# Substitutions in a minibinder directed at a Lewinellaceae branching enzyme

The target was the 1,4-alpha-glucan branching enzyme from Lewinellaceae.

Target sequence: MTNATTTDHDTIKAWAAKHNGVPGVVEEATTANDSRPLAIIWPENRSDAKLREISWDTFFDHFELRQLALSYDSAGMNKDHKFVSRG

Starting binder sequence: SLNEVFDEGELRASLRARRRLRRVKNRLRRLVYANPKGSPLYQLYRSLYLAVVDILEPIEMRIGRLRRLERGEAAQQQ

Structure prediction before any mutation:
């Protein structure tokens, strides 16, 4: 299977859930809240102090406003992913 | 036993607050899209939209916790 790109919210939620991931942001020393990188937080990263869990609603509000898409492994074989511009 | 008990009244109040704030958020989103990207008005409405999103976040988290408690209580009664 090859990598896929999606903007579909239900697809992203299902993929994250398959790997026990939750939506989050990367907290930085600066306070530019609308610039915080989005993240999917995996169980092994839950103790990382730089990651903060947010609701899916907040995640997708930022995702849509920034016009992002998720590049991910659609076969579900691994957790590699990145956020890219829709164009 | 858990001290956290499902509170239907708190859930209803939280849902009402979320509905009202979502109306404001949705209007702000329309205003963002009504303006050229990068313009002063675009920047203003984008900032206001994200401020409302930040105000909504604790409400969203509370609703999520309350719904998990509701499902846990329902599952235990089944």
């Amino acid at each position: 299977m090859t990598n896929a790109t999606t903007t579909d919210h239900d697809t992203i939620k299902a993929w994250a859930a398959k790997h026990n991931g939750v939506p989050g942001v990367v907290e930085e020393a600066t306070t530019a809240n609308d610039s915080r990188p989005l993240a999917i937080i995996w169980p092994e990263n839950r103790s990382d102090a730089k990651l903060r869990e947010i609701s899916w609603d907040t995640f997708f509000d930022h995702f849509e406003l920034r016009q992002l898409a998720l590049s991910y492994d659609s076969a579900g074989m691994n957790k590699d992913h990145k956020f890219v511009s829709r164009g | 036993s858990l001290n956290e008990v499902f509170d239907e009244g708190e859930l209803r109040a939280s849902l009402r607050a979320r509905r009202r704030l979502r109306r404001v958020k949705n209007r702000l989103r329309r205003l963002v899209y009504a303006n050229p990207k990068g313009s002063p008005l675009y920047q203003l409405y984008r900032s206001l939209y994200l401020a409302v999103v930040d105000i909504l976040e604790p409400i969203e988290m509370r609703i999520g916790r309350l719904r998990r408690l509701e499902r846990g209580e329902a599952a235990q009664q089944q």

All structures and substitution effects were computed, and none was measured experimentally.

## The binder face opposite target D34, D61 and L65

Round 1 introduced R46Y into the starting binder, and the predicted effect was negative. Binder R46, on helix 2, had formed a salt bridge with target D34 and rested against D34 and L65, although it also lay near the positive charge of target R66. The tyrosine variant could not be placed reliably on the target, so its contacts were unknown. Loss of the charge pairing was a plausible cause, and the starting design remained the incumbent.

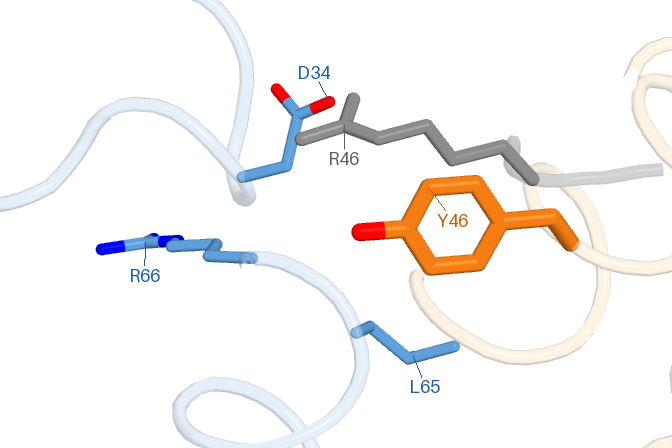
Binder substitution R46Y, with the old side chain in gray, the new one in orange and target D34, L65 and R66 in blue. The close-ups each come from a single predicted structure, whose polar contacts are dashed; some don't hold up in repeat predictions, and the text doesn't count them.

In round 2, the R46H variant was predicted to bind more weakly than the incumbent and was set aside. Again, no dependable model of the complex emerged. Histidine is shorter than arginine and mostly neutral, so both results at this position suggested that a long, positive side chain reaching target D34 was worth any repulsion from target R66.

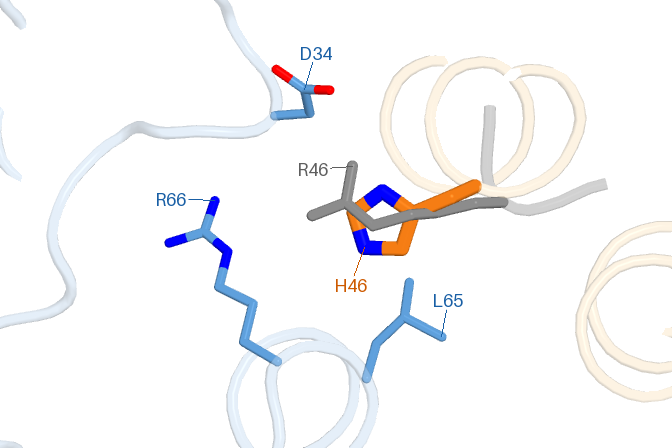
Binder substitution R46H beside target D34, L65 and R66.

Round 3 tested L50F, which was predicted to stabilize the complex. Leucine at this helix 2 position had contacted target D34, H62 and L65. Phenylalanine kept those partners and reached target R66, and a backbone hydrogen bond to target N33 appeared. Elsewhere, binder Y33 came to rest on target L65. The larger, flat ring probably filled the space between the target's loop and helix more completely. L50F was carried forward.

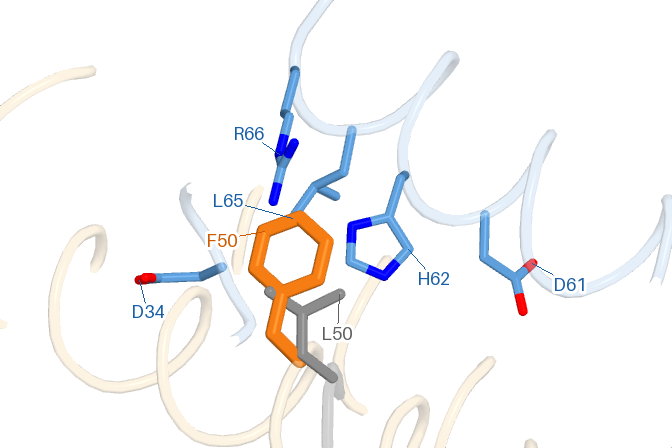
Binder substitution L50F with target D34, D61, H62, L65 and R66.

With Y49W, in round 4, the binder was predicted to bind far worse, and the incumbent stood. Binder Y49, on helix 2, had lain against target D61 and L65 and formed a hydrogen bond to the D61 backbone. The tryptophan variant had no well-defined binding arrangement. Its fused rings may have been too bulky for a site so close to the target helix.

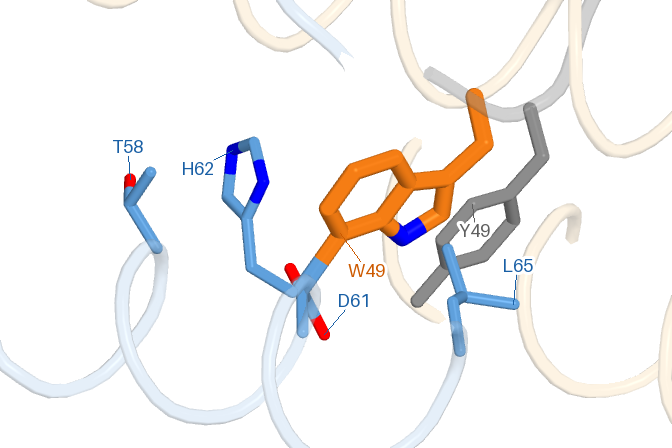
Binder substitution Y49W with target T58, D61, H62 and L65.

The substitution in round 5 was R29M, and its predicted effect was strongly negative. Binder R29, on helix 1, had only grazed target L65, and the methionine variant could not be positioned with confidence. So marginal a contact did not explain so large an effect. The arginine, which was retained, may have contributed longer-range attraction to the acidic target surface.

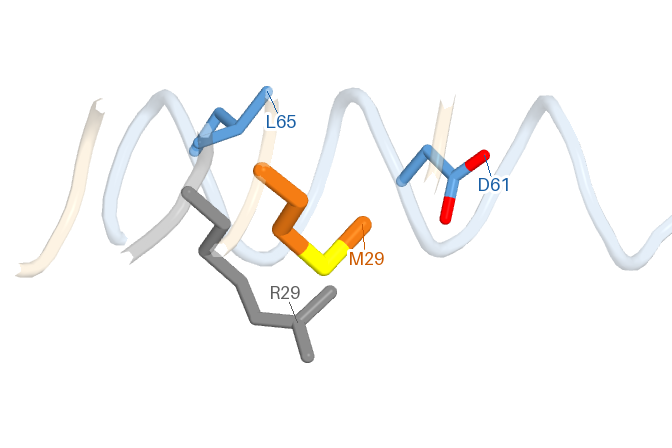
Binder substitution R29M near target D61 and L65.

Round 6 examined V53G, which was predicted to destabilize the complex severely. Binder V53 had sat against target D61 in the middle of the helix 2 contact face, whereas the variant gave no trustworthy bound structure. Glycine removes the side chain and also favors helices poorly, so lost packing, a looser helix or both could have been responsible. Valine stayed.

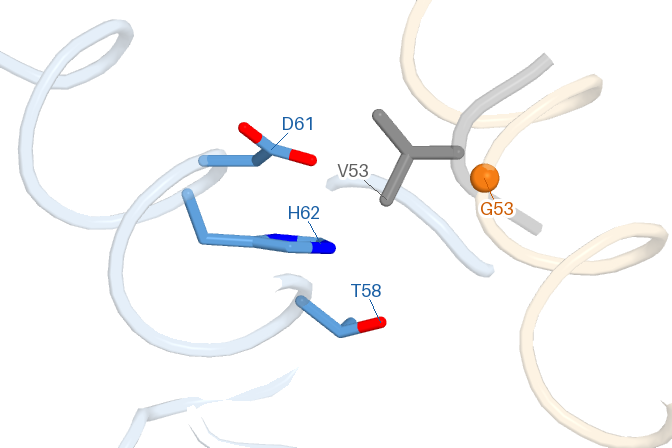
Binder substitution V53G opposite target T58, D61 and H62.

In round 7, the Y49F variant was predicted to bind more tightly. Removing the hydroxyl eliminated the hydrogen bond to the backbone of target D61, but the ring still lay against target D61 and L65, and binder M61 gained contact with target S55. A partly buried hydroxyl must shed water, and its hydrogen bond may not have repaid that cost here. Y49F joined L50F in the incumbent.

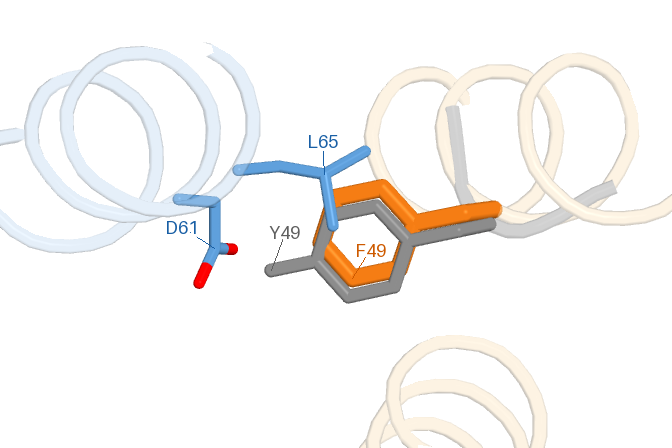
Binder substitution Y49F beside target D61 and L65.

## Polar contacts around target R36, D57 and D61

Round 8 introduced D54L, with a large negative predicted effect. Binder D54, on helix 2, had made a hydrogen bond to target N33 and a salt bridge to target R36. Leucine's side chain can form neither, and the variant's placement on the target was uncertain. The result suggested that this site needed a polar partner, and aspartate was kept.

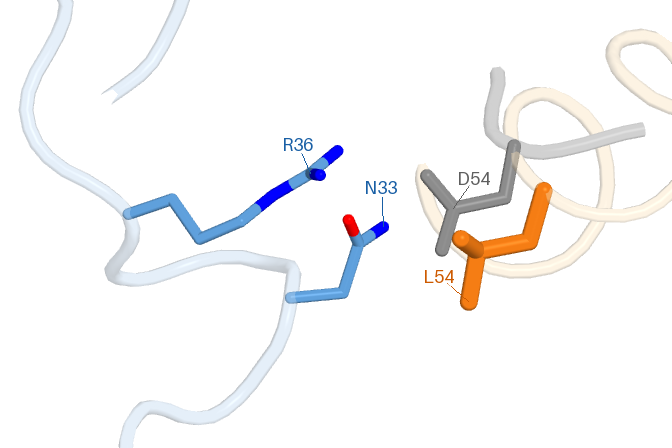
Binder substitution D54L with target N33 and R36.

The E60K variant of round 9 was predicted to bind worse than the incumbent and was dropped. Binder E60, on helix 2, had touched target D57 despite their shared negative charge. Lysine turned that pairing into a salt bridge, and binder R46 gained packing against target D34. However, binder E57 lost its packing with target I54, as did binder M61 with target S55. These neighboring losses may have outweighed the better charge match.

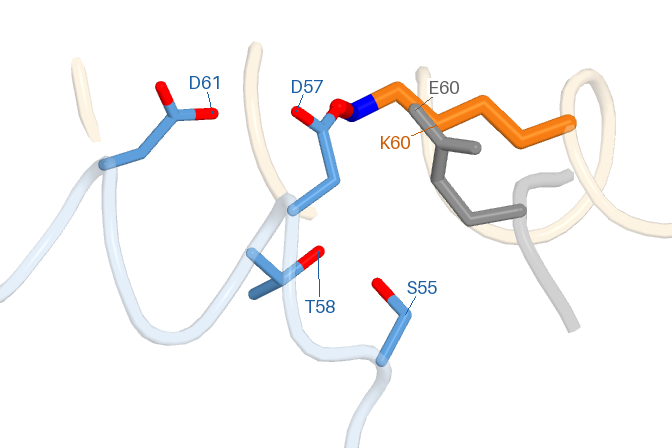
Binder substitution E60K with target S55, D57, T58 and D61.

Round 10 tested E60H, and the predicted effect was positive. Histidine stayed in contact with target D57 without placing a negative charge beside it. Binder R46 again settled against target D34, but the neighboring losses seen with lysine did not occur. Relieving the repulsion while preserving nearby packing therefore seemed more useful than forming a salt bridge. E60H entered the incumbent.

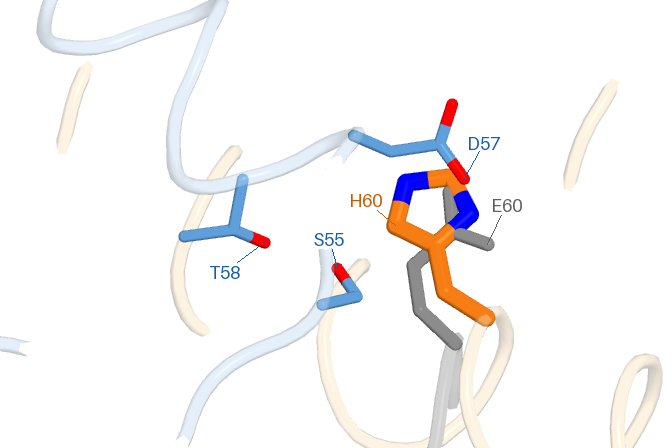
Binder substitution E60H with target S55, D57 and T58.

In round 11, K25Y was predicted to destabilize the complex. Binder K25, on helix 1, had lain alongside target D61 and formed a salt bridge with it. Tyrosine preserved the close contact but offered a hydrogen bond in place of the ion pair. A neutral hydroxyl was probably a poorer partner for this carboxylate, and the incumbent was unchanged.

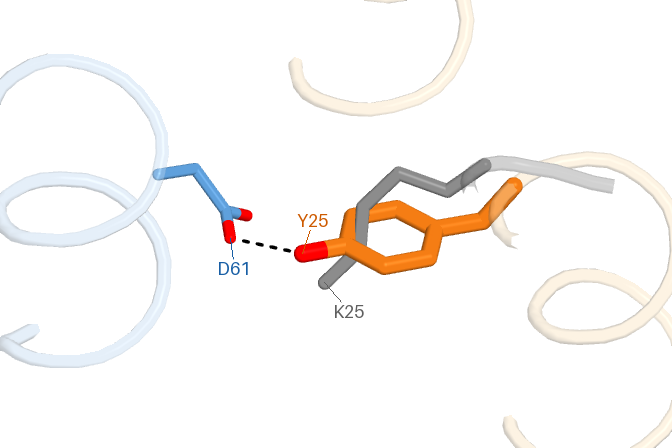
Binder substitution K25Y beside target D61.

## The target helix and the segment preceding it

Round 12 introduced F49W, and the variant was predicted to bind much more weakly. Like phenylalanine, tryptophan contacted target D61 and L65, but binder R46 lost a hydrogen bond to the backbone of target D34. The larger ring thus gained no new partner and apparently disturbed a residue one helical turn away. Phenylalanine was retained.

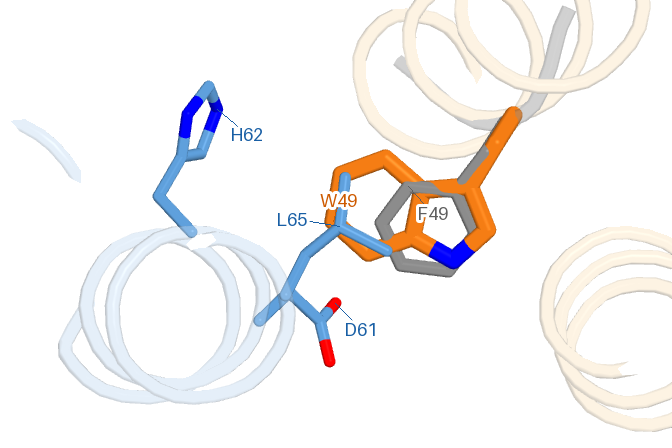
Binder substitution F49W with target D61, H62 and L65.

With E57N, in round 13, the binder was predicted to bind better. Binder E57, on helix 2, had contacted target I54 and S55 and formed hydrogen bonds with S55, its backbone and T58. Asparagine kept those hydrogen bonds while resting against target I54 and T58. In addition, binder H60 reached target S55, and binder M61 reached target E53. The shorter, neutral side chain may have let this end of the helix sit closer to an acidic surface. E57N was carried forward.

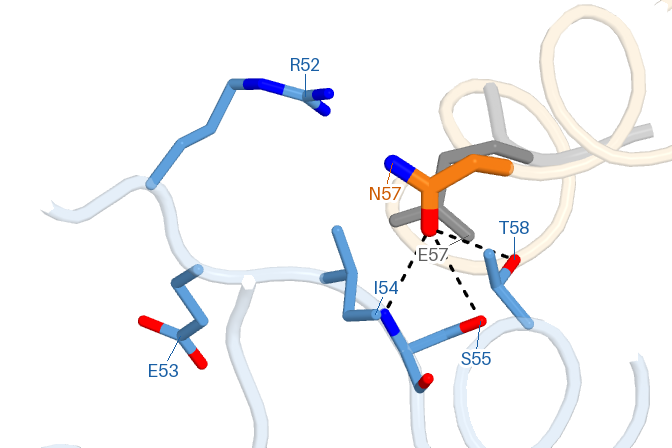
Binder substitution E57N with target R52, E53, I54, S55 and T58.

Round 14 examined R22K, whose predicted effect was essentially neutral. Binder R22, on helix 1, had formed a salt bridge with target D57, whereas lysine made no persistent contact with the target. That bridge appeared to contribute little, at least while the position remained positively charged. The incumbent kept its arginine.

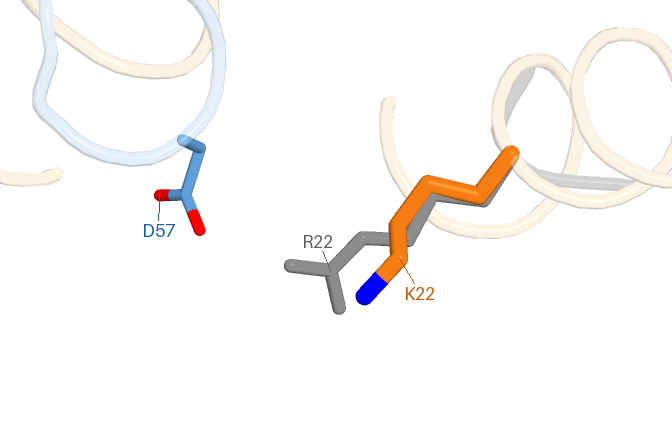
Binder substitution R22K near target D57.

In round 15, F49R was predicted to destabilize the complex greatly and was not adopted. Arginine still touched target L65 but gave up phenylalanine's contact with target D61. Binder Y33 lost its packing against target L65, and binder V53 against target T58. Binder D54 gained a hydrogen bond to target H62, and binder R46 was no longer close to target R66, but these changes did not compensate. A flexible, charged side chain seemed unable to seat the binder as the phenyl ring had.

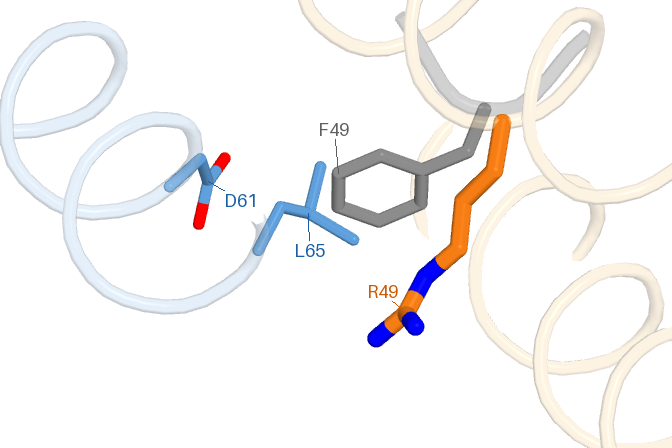
Binder substitution F49R beside target D61 and L65.

Round 16 repeated F49W, now on the incumbent carrying E57N, and the predicted effect was strongly negative. Tryptophan contacted target L65 but no longer D61. As in the preceding round, binder Y33 and V53 lost their packing with target L65 and T58, respectively, and binder R46 drew away from target R66. Tryptophan had now fared poorly in three backgrounds, consistent with a size limit at this site. The incumbent stood.

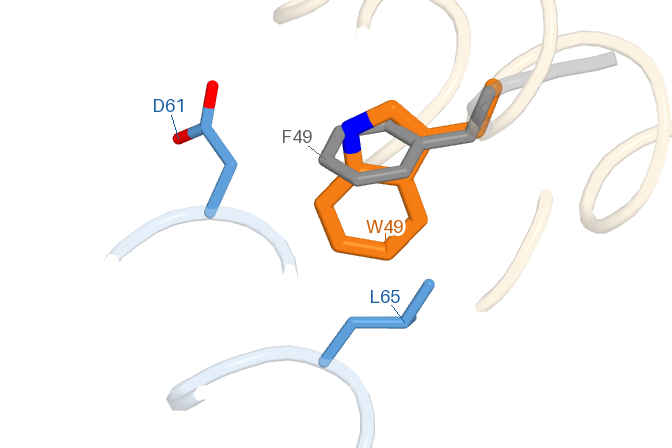
Binder substitution F49W opposite target D61 and L65.

The M61H variant of round 17 was predicted to bind more weakly. Binder M61, on helix 2, had extended across target E53, I54 and S55. Histidine kept I54 and S55 and added a hydrogen bond to the S55 backbone, but lost E53. Elsewhere, binder R29 came to lie against target L65. Flexible, nonpolar methionine probably followed this extended stretch of the target better than a rigid, polar ring, and it was retained.

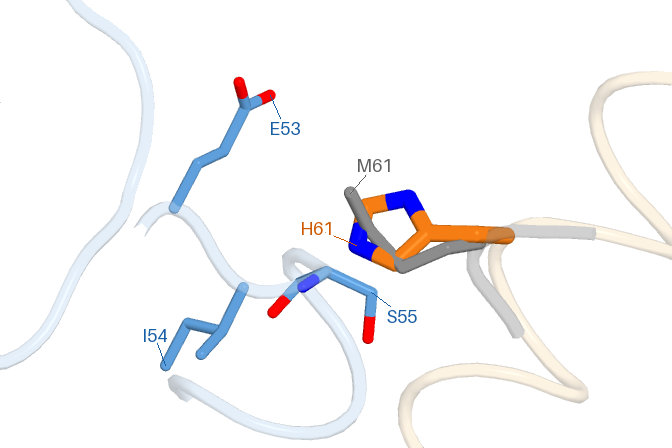
Binder substitution M61H with target E53, I54 and S55.

Round 18 tested K25L, and the variant was predicted to bind worse. Where lysine had provided packing and a salt bridge to target D61, leucine made only glancing contact, and the bridge between binder R22 and target D57 also disappeared. Because that second bridge had seemed dispensable in round 14, the lost pairing with D61 was the likelier cause, in agreement with K25Y. Lysine stayed.

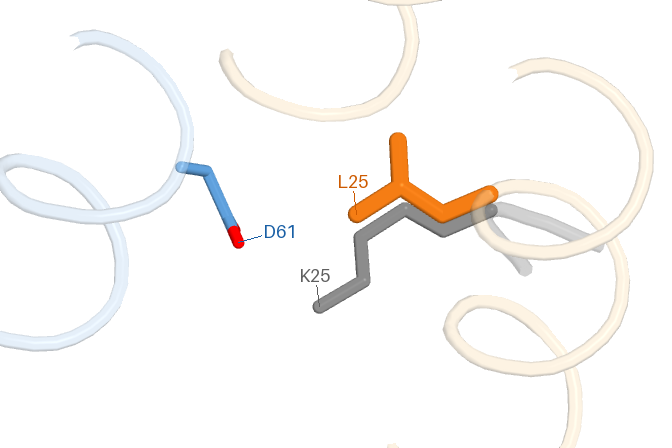
Binder substitution K25L near target D61.

## The interface as a whole

The best design overall carried Y49F+L50F+E57N+E60H. It was predicted to bind far better than the starting binder, and its interface was modelled with confidence.

Final binder sequence: SLNEVFDEGELRASLRARRRLRRVKNRLRRLVYANPKGSPLYQLYRSLFFAVVDILNPIHMRIGRLRRLERGEAAQQQ

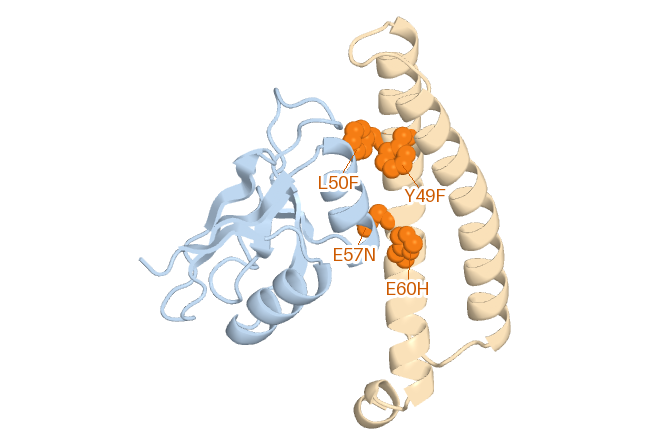
The final complex, with the target in pale blue, the binder in pale orange and side chains that differ from the start as orange spheres.

The predictions favored a nonpolar core on binder helix 2, laid against the target helix. Phenylalanine at binder position 49 covered target D61 and L65, and was preferred to tyrosine and strongly preferred to tryptophan or arginine. Phenylalanine at position 50 spanned target D34, H62, L65 and R66, reaching further than leucine. Binder V53 met target T58 and D61 and did not tolerate reduction to glycine, while binder Y33 added contact with target L65 from helix 1.

Around this core, the predictions favored keeping binder K25 opposite target D61, binder R46 opposite target D34 and binder D54 beside target N33. Every neutral replacement tried at these positions was unfavorable. Binder R29 was also strongly preferred to methionine, for reasons its contacts did not reveal, whereas position 22 accepted either arginine or lysine.

Along target E53 to T58, the predictions favored largely uncharged binder side chains that fitted closely: a short hydrogen-bonding asparagine at position 57, histidine at 60 and flexible methionine at 61. They disfavored glutamate at 57 and 60, as well as substitutions such as E60K and M61H, which added a salt bridge or hydrogen bond while giving up existing packing.